Researcher: The target is a DUF6471 domain-containing protein from Noviherbaspirillum denitrificans.

Target sequence: MDWGGEARRILKTEMQALSWGYRDLSEHLGILGVEMDPPAINRRINRGNFSAAFLLMCLKAMRLRIDVVPEGSAPKRRAEREKPIDALESVIEIWGTKAR

Starting nanobody, numbered sequentially along the chain: QVQLVESGGGLVQAGDSLRLSCAASGLTLNSALMGWFRQAPGREREFVASIVWGNGKTYGTDSVKGRFAISRDNAKNTMYLQMNSLKPEDTAVYYCAAKDLLGDFGDSIYWGQGTQVTVSS

Folding the sequences together gives this model.
Amino acid sequence: MDWGGEARRILKTEMQALSWGYRDLSEHLGILGVEMDPPAINRRINRGNFSAAFLLMCLKAMRLRIDVVPEGSAPKRRAEREKPIDALESVIEIWGTKAR
Amino acid sequence: QVQLVESGGGLVQAGDSLRLSCAASGLTLNSALMGWFRQAPGREREFVASIVWGNGKTYGTDSVKGRFAISRDNAKNTMYLQMNSLKPEDTAVYYCAAKDLLGDFGDSIYWGQGTQVTVSS
């Protein structure tokens, strides 16, 4: 098993579900206070040996978290995600719909 | 215990400027998303502007774009909202808010008590 390849696949799969490029991920990492330009993100993801912390912050930038479940558990059905169009909409979503 | 205290509101005439302040205590601001909201009588509270404390990036709605500027002073743990070219429709109670972007699993938003801004024509 290529564990670095699996970590890379997780990030790329979730980015693809949002139709995000590295520019989008860079912008949303910036909302979390993490500055990393798109080429640096590209290199770090494709190398595949990035830290667990990097994985978690990228997932949080995409508004995801990890749940740990026993192997063989039924897949949890995911609600269809409303992807943000731009950074302002993402910031508003972070505050929640009640803050509008 | 987190506390947010707004100040700087008042009665002004259309076209005037005001600067609101929000002093924060009891919160580690390095990982905070901070913002200003406003609520006019009979209306829902609405988002005005936000700042990511750690890197200073700011975000604001189209209705205030170019007129309002959000900023921070790290040394004083204070966020500001500079409001220029004020209009009567800007009349509202202005609230500062804070959220820890790195918080565990809670979605708690901390709110100030609000400061009144009244803009007469």

The structures and binding effects we discuss are computed estimates that only experiments could confirm.

The first candidate is S50L, in the binder's CDR2, where Ser50 hydrogen-bonds to the target's Trp95. What happens?

Modeller: It gives a large predicted loss, and the nanobody can no longer be placed reliably on the target. Leucine has no hydroxyl to make that bond, and it probably also crowds the tryptophan.

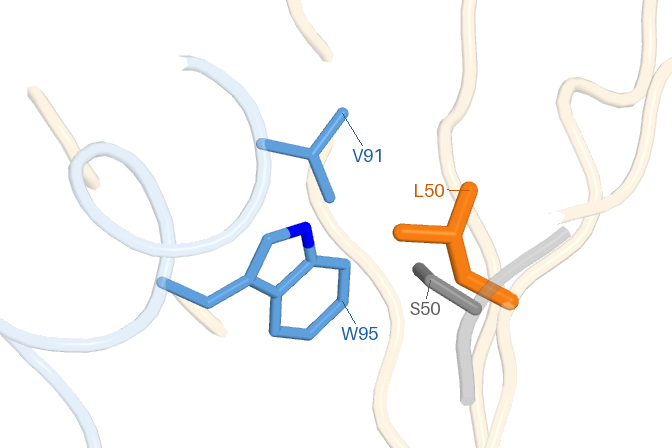
S50L near the target's Val91 and Trp95, with the old side chain gray, the new one orange and target residues blue. Dashes in these pictures mark polar contacts in a single prediction; the text follows the consensus of the predictions, so the two can differ.

Researcher: How about S50D, which replaces the same hydrogen-bonding serine with an acid?

Modeller: Again the predicted loss is large, with no dependable binding position. Aspartate can accept a hydrogen bond, but burying its charge beside the target's Trp95 would likely cost more than the bond returns.

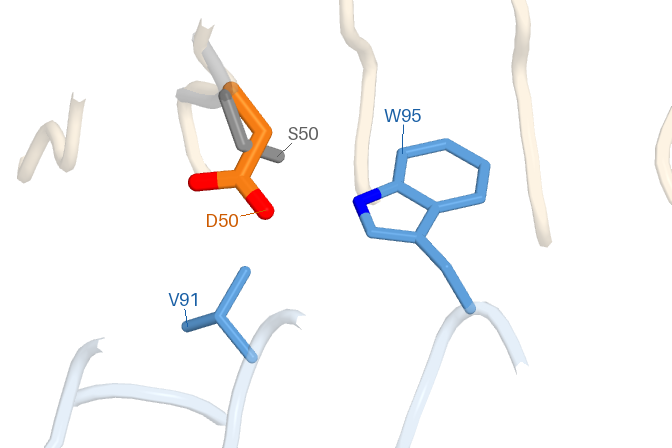
S50D laid onto the earlier design's pose, with the target's Val91 and Trp95.

Researcher: In CDR1, the binder's Leu33 rests against the target's Ile94 and Trp95. What does L33K do?

Modeller: The result is a large predicted loss, and the arrangement of the complex becomes uncertain. Lysine brings a charged tip to a hydrophobic contact, where it presumably gives up water without finding a partner.

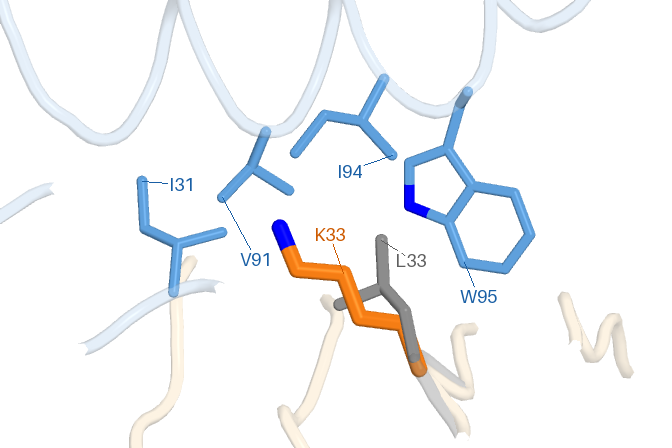
L33K laid onto the earlier design's pose, with the target's Ile31, Val91, Ile94 and Trp95.

Researcher: S50V swaps the serine bonded to the target's Trp95 for a small hydrophobic residue. How does it fare?

Modeller: It is a predicted loss, milder than with leucine or aspartate, though the placement is still unreliable. Taken together, the three suggest that this position needs a small, uncharged side chain able to hydrogen-bond.

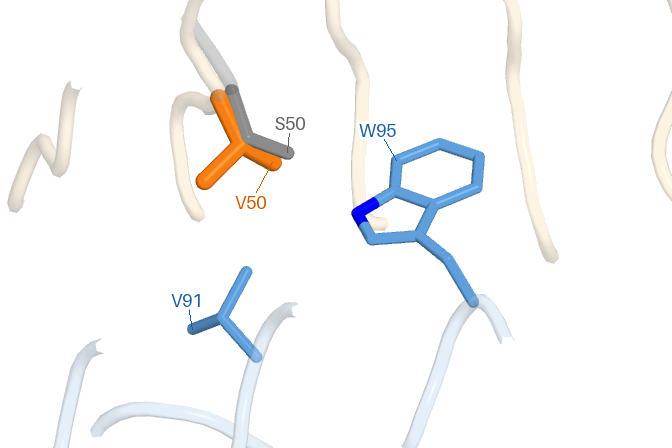
S50V with the target's Val91 and Trp95.

Researcher: The binder's Gly35, in CDR1, only grazes the target's Trp95. What about G35F?

Modeller: That brings a large predicted loss, with no trustworthy model of the complex. Glycine's lack of a side chain may be what leaves room for the tryptophan, and a phenyl ring would compete for that space.

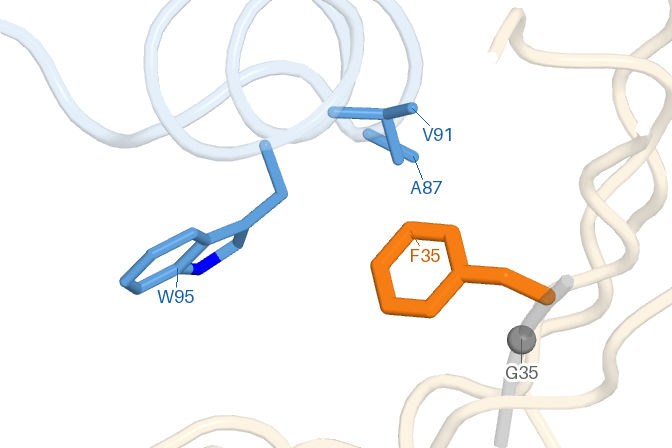
G35F with the target's Ala87, Val91 and Trp95.

Researcher: Gly54, in the binder's CDR2, has no consistent contact with the target. What comes of G54S?

Modeller: A predicted gain, so this candidate becomes the parent sequence. The serine only brushes the target's Gly33, but contacts appear elsewhere. The binder's Lys57 forms a salt bridge with the target's Glu35, its Lys99 leans on the target's Ile94, and its Phe105 meets the target's Arg63. Serine is less flexible than glycine and may steady the loop, so the benefit could be indirect.

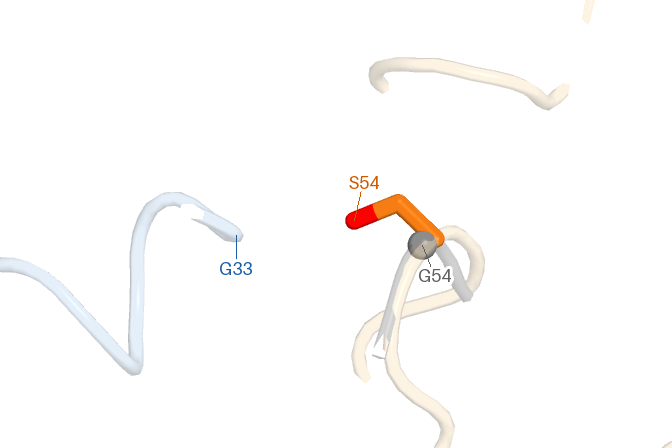
G54S with the target's Gly33.

Researcher: On that parent sequence, L33I changes the branching of the leucine that touches the target's Ile94 and Trp95. What is the effect?

Modeller: It comes out as a predicted loss. Isoleucine keeps the contact with Trp95 but not with Ile94. The binder's Lys99 also stops leaning on Ile94, while its Phe47 picks up the target's Val91. Leucine's shape may reach Ile94 more easily, although the contacts alone cannot show that this causes the loss.

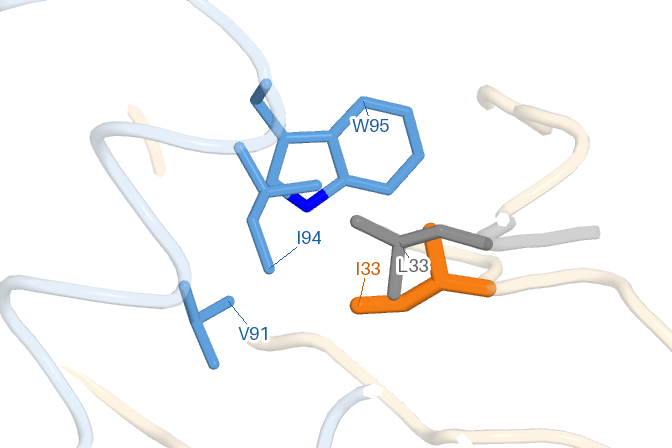
L33I with the target's Val91, Ile94 and Trp95.

Researcher: G35L puts an aliphatic side chain on the binder's glycine at the edge of the target's Trp95. And the result?

Modeller: The predicted loss is large, and no reliable binding position emerges. Leucine fares like phenylalanine, which points to a lack of room more than a problem with aromatic rings.

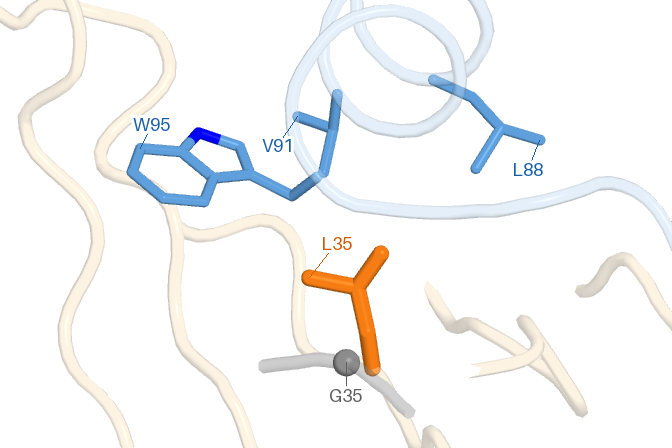
G35L with the target's Leu88, Val91 and Trp95.

Researcher: Next door in CDR1, the binder's Met34 makes only glancing contact with the target's Trp95. What does M34L change?

Modeller: Predicted binding is essentially unchanged, so the parent sequence keeps methionine. Leucine makes the same faint contact. This position usually points into a nanobody's core, where a similar hydrophobic residue could serve equally well.

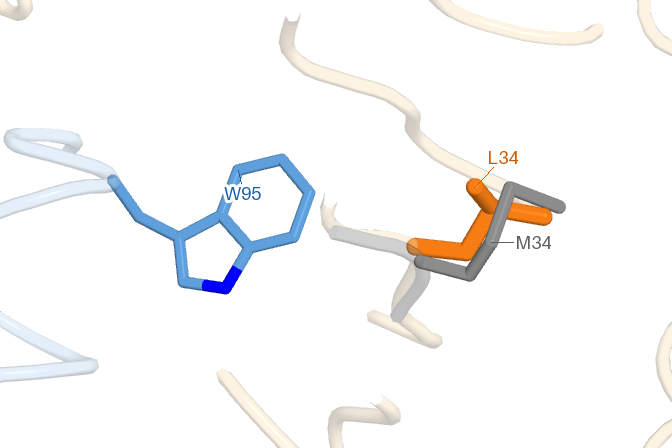
M34L with the target's Trp95.

Researcher: In CDR3, the binder's Lys99 hydrogen-bonds to the backbone of the target's Ile94 and lies against Ile94 and Trp95. How does K99Y do?

Modeller: It produces a large predicted loss, leaving the binding position unresolved. Lysine offers a flexible hydrocarbon stem for packing and an amine for the backbone bond. A rigid tyrosine ring probably cannot do both jobs in the same space.

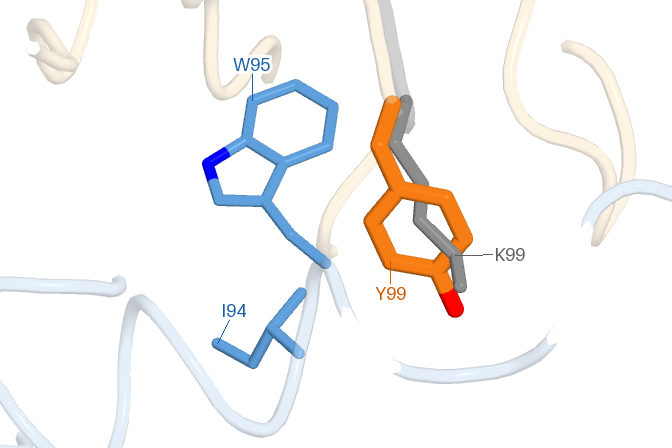
K99Y with the target's Ile94 and Trp95.

Researcher: The binder's Lys57, in CDR2, makes the salt bridge with the target's Glu35. What happens with K57N?

Modeller: There is no appreciable predicted change, and lysine stays. Asparagine hydrogen-bonds to Glu35 instead, so a neutral donor seems able to stand in for the charge.

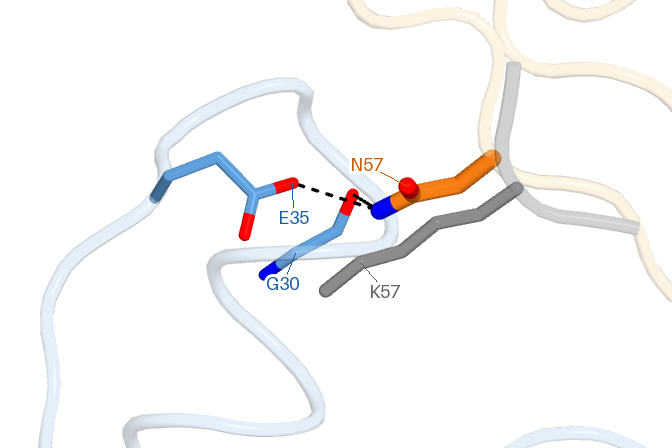
K57N with the target's Gly30 and Glu35.

Researcher: And K57T, replacing that same salt-bridging lysine?

Modeller: Here we see a predicted loss. Threonine keeps no lasting contact with the target. It is polar but shorter than asparagine, so its hydroxyl probably falls short of the target's Glu35.

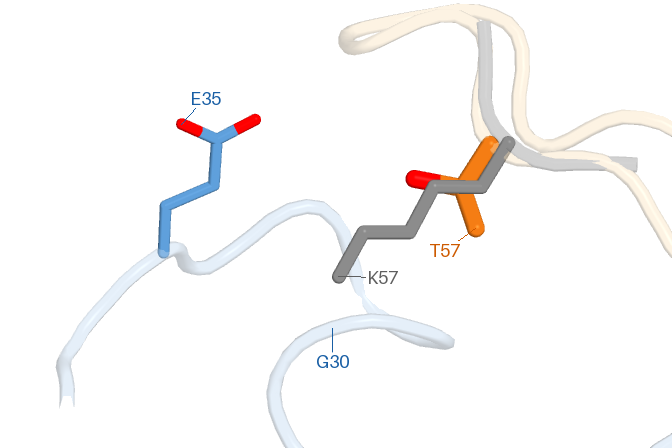
K57T with the target's Gly30 and Glu35.

Researcher: Phe105, in the binder's CDR3, lies against the target's Lys60, Arg63 and Ile94. What about F105V?

Modeller: The prediction stays about level, and the parent sequence keeps phenylalanine. Valine only skims Arg63 and Ile94, and the binder's Lys99 loses its packing against Ile94. The contacts do not explain why this costs so little, but the ring appears dispensable.

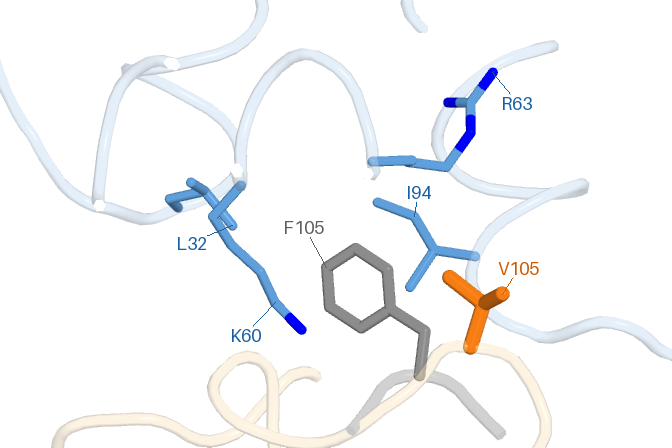
F105V with the target's Leu32, Lys60, Arg63 and Ile94.

Researcher: The binder's Ala97, at the start of CDR3, sits against the target's Trp95. What does A97Y give?

Modeller: A large predicted loss, with no convincing placement of the nanobody. If a methyl group already reaches the tryptophan, a tyrosine ring would likely take up the space that the tryptophan needs.

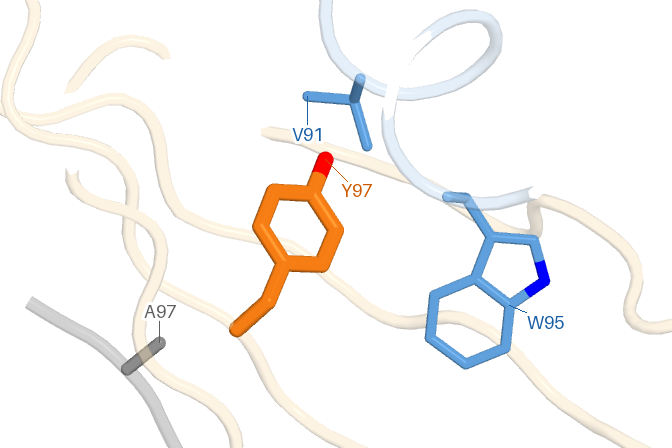
A97Y with the target's Val91 and Trp95.

Researcher: G35P introduces proline at the binder's glycine that grazes the target's Trp95. How does that turn out?

Modeller: This too is a large predicted loss, without a dependable complex. Like phenylalanine and leucine, proline adds bulk where there seems to be no room. It also removes a backbone NH and could distort the strand.

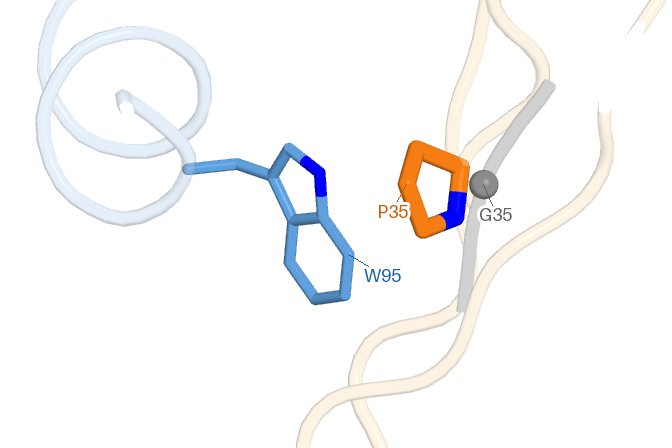
G35P with the target's Trp95.

Researcher: Toward the end of CDR3, the binder's Ile109 also contacts the target's Trp95. What is the outcome of I109P?

Modeller: It yields a predicted gain and joins G54S in the parent sequence. Proline still lies against Trp95, and no new contact accounts for the improvement. Its ring may sit well against the tryptophan, or it may stiffen CDR3 in a useful shape.

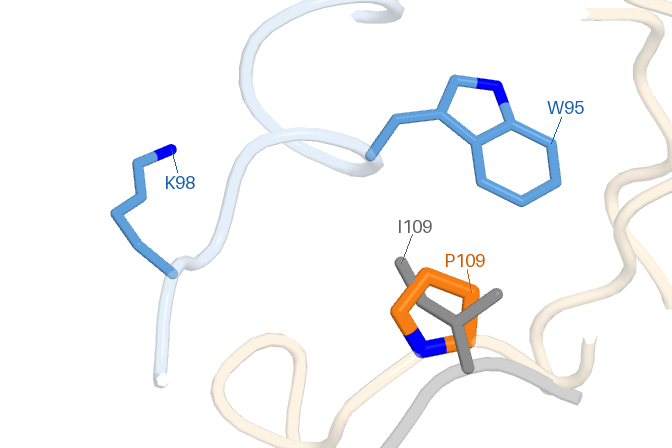
I109P with the target's Trp95 and Lys98.

Researcher: The binder's Val52, in CDR2, touches the target's Ile31. What does V52Y do?

Modeller: It leads to a large predicted loss, even though tyrosine reaches the target's Val91 and Ile94 as well as Ile31. The binder's Leu33 also gains Val91, and its Ser54 bonds to the backbone of the target's Gly30 and Ile31.

However, the binder's Asn55 loses its bond to the Gly30 backbone and its contact with the target's Glu35, and its Phe105 leaves the target's Lys60. The large ring seems to shift the fit, trading established contacts for less useful ones.

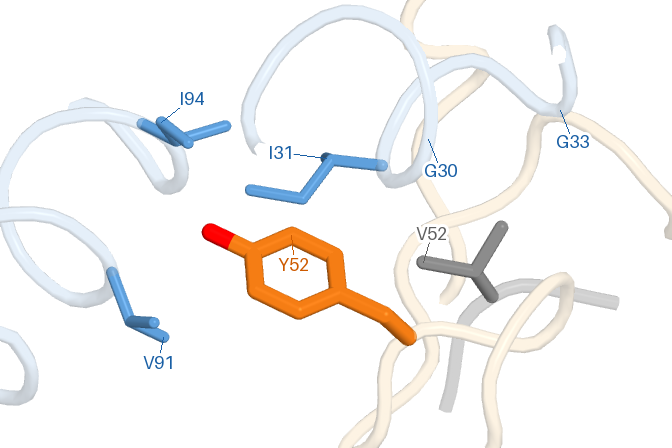
V52Y with the target's Gly30, Ile31, Gly33, Val91 and Ile94.

Researcher: In the current parent sequence, Lys57 rests against the target's Gly30 and forms its salt bridge with Glu35. What about K57R?

Modeller: That substitution is a predicted gain and is carried forward. Arginine keeps the same contacts, so any advantage presumably lies in their quality: its flat guanidinium group can pair well with a carboxylate. This fits the asparagine and threonine results, where reaching Glu35 with a hydrogen-bond donor seemed to matter.

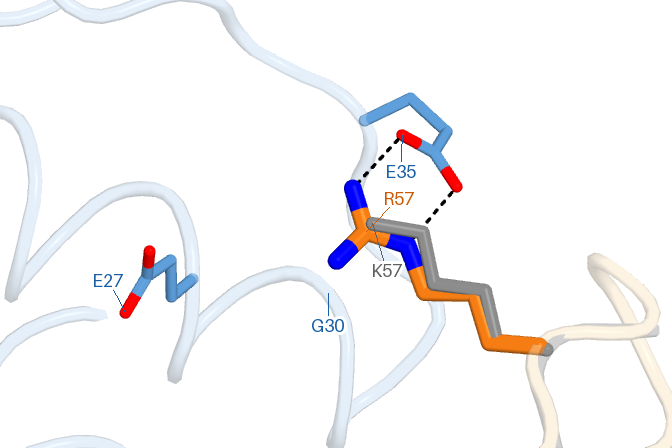
K57R with the target's Glu27, Gly30 and Glu35.

Researcher: The parent sequence now carries G54S/K57R/I109P, and its Leu33 still touches the target's Ile94 and Trp95. How does L33I fare in this background?

Modeller: This time it makes little predicted difference, and leucine stays. Isoleucine again touches Trp95 without Ile94, so losing that contact is not always costly. The substitutions at binder positions 57 and 109 may make the interface more forgiving, but their roles cannot be separated.

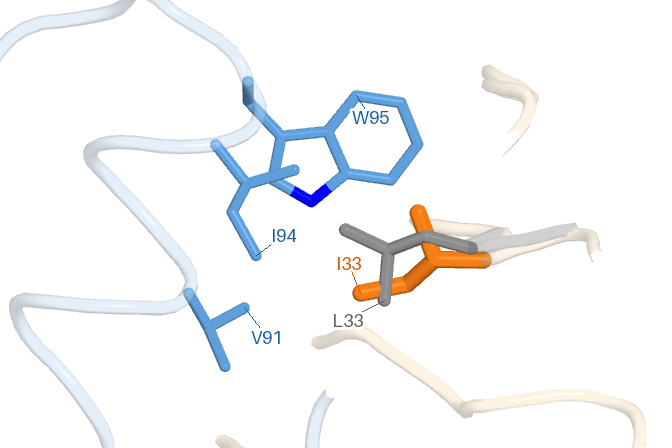
L33I in the later parent sequence, with the target's Val91, Ile94 and Trp95.

Researcher: Which design is best overall?

Modeller: The one carrying G54S/K57R/I109P. It shows a large predicted gain over the starting nanobody, although confidence in its modelled interface is only moderate.

Its sequence is: QVQLVESGGGLVQAGDSLRLSCAASGLTLNSALMGWFRQAPGREREFVASIVWSNGRTYGTDSVKGRFAISRDNAKNTMYLQMNSLKPEDTAVYYCAAKDLLGDFGDSPYWGQGTQVTVSS

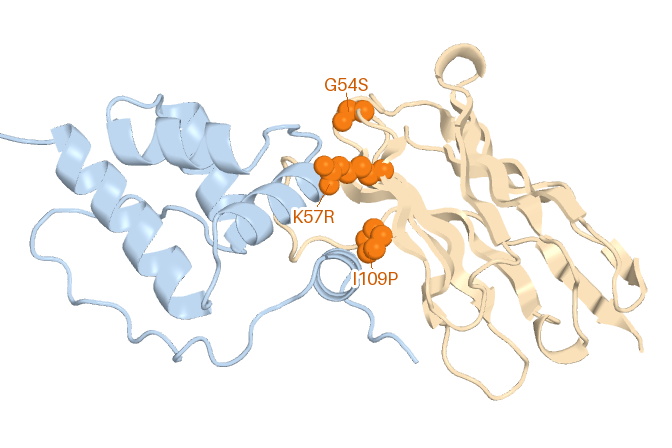
The whole final complex, with the target pale blue, the binder pale orange and the side chains that differ from the start as orange spheres.

Researcher: What does this target want from a binder?

Modeller: Above all, the predictions favor a close-fitting pocket for the target's Trp95. On the binder, that means small residues at Gly35 and Ala97, a small neutral hydrogen-bond partner at Ser50, and hydrophobic walls from Leu33, Pro109 and the framework's Phe37 and Phe47. The binder's Lys99 contributes both packing and a bond to the backbone of the target's Ile94.

Nearby, the binder's Phe47 and Tyr59 cover the target's hydrophobic helical surface around Val91, though they and Phe37 are never varied. The target's Ile31 appears to suit a compact partner such as the binder's Val52.

Around the target's Gly30 and Glu35, the predictions favor polar side chains with enough reach. The binder's Asn55 bonds to both, and arginine does best of the residues tried at binder position 57. Serine at binder position 54 and proline at 109 are also favored, possibly because they steady the loops, while Met34 and Phe105 tolerate the replacements tried.

The things to avoid are added bulk or buried charge around the target's Trp95, tyrosine at binder positions 52 or 99, and a side chain at 57 too short to reach the target's Glu35.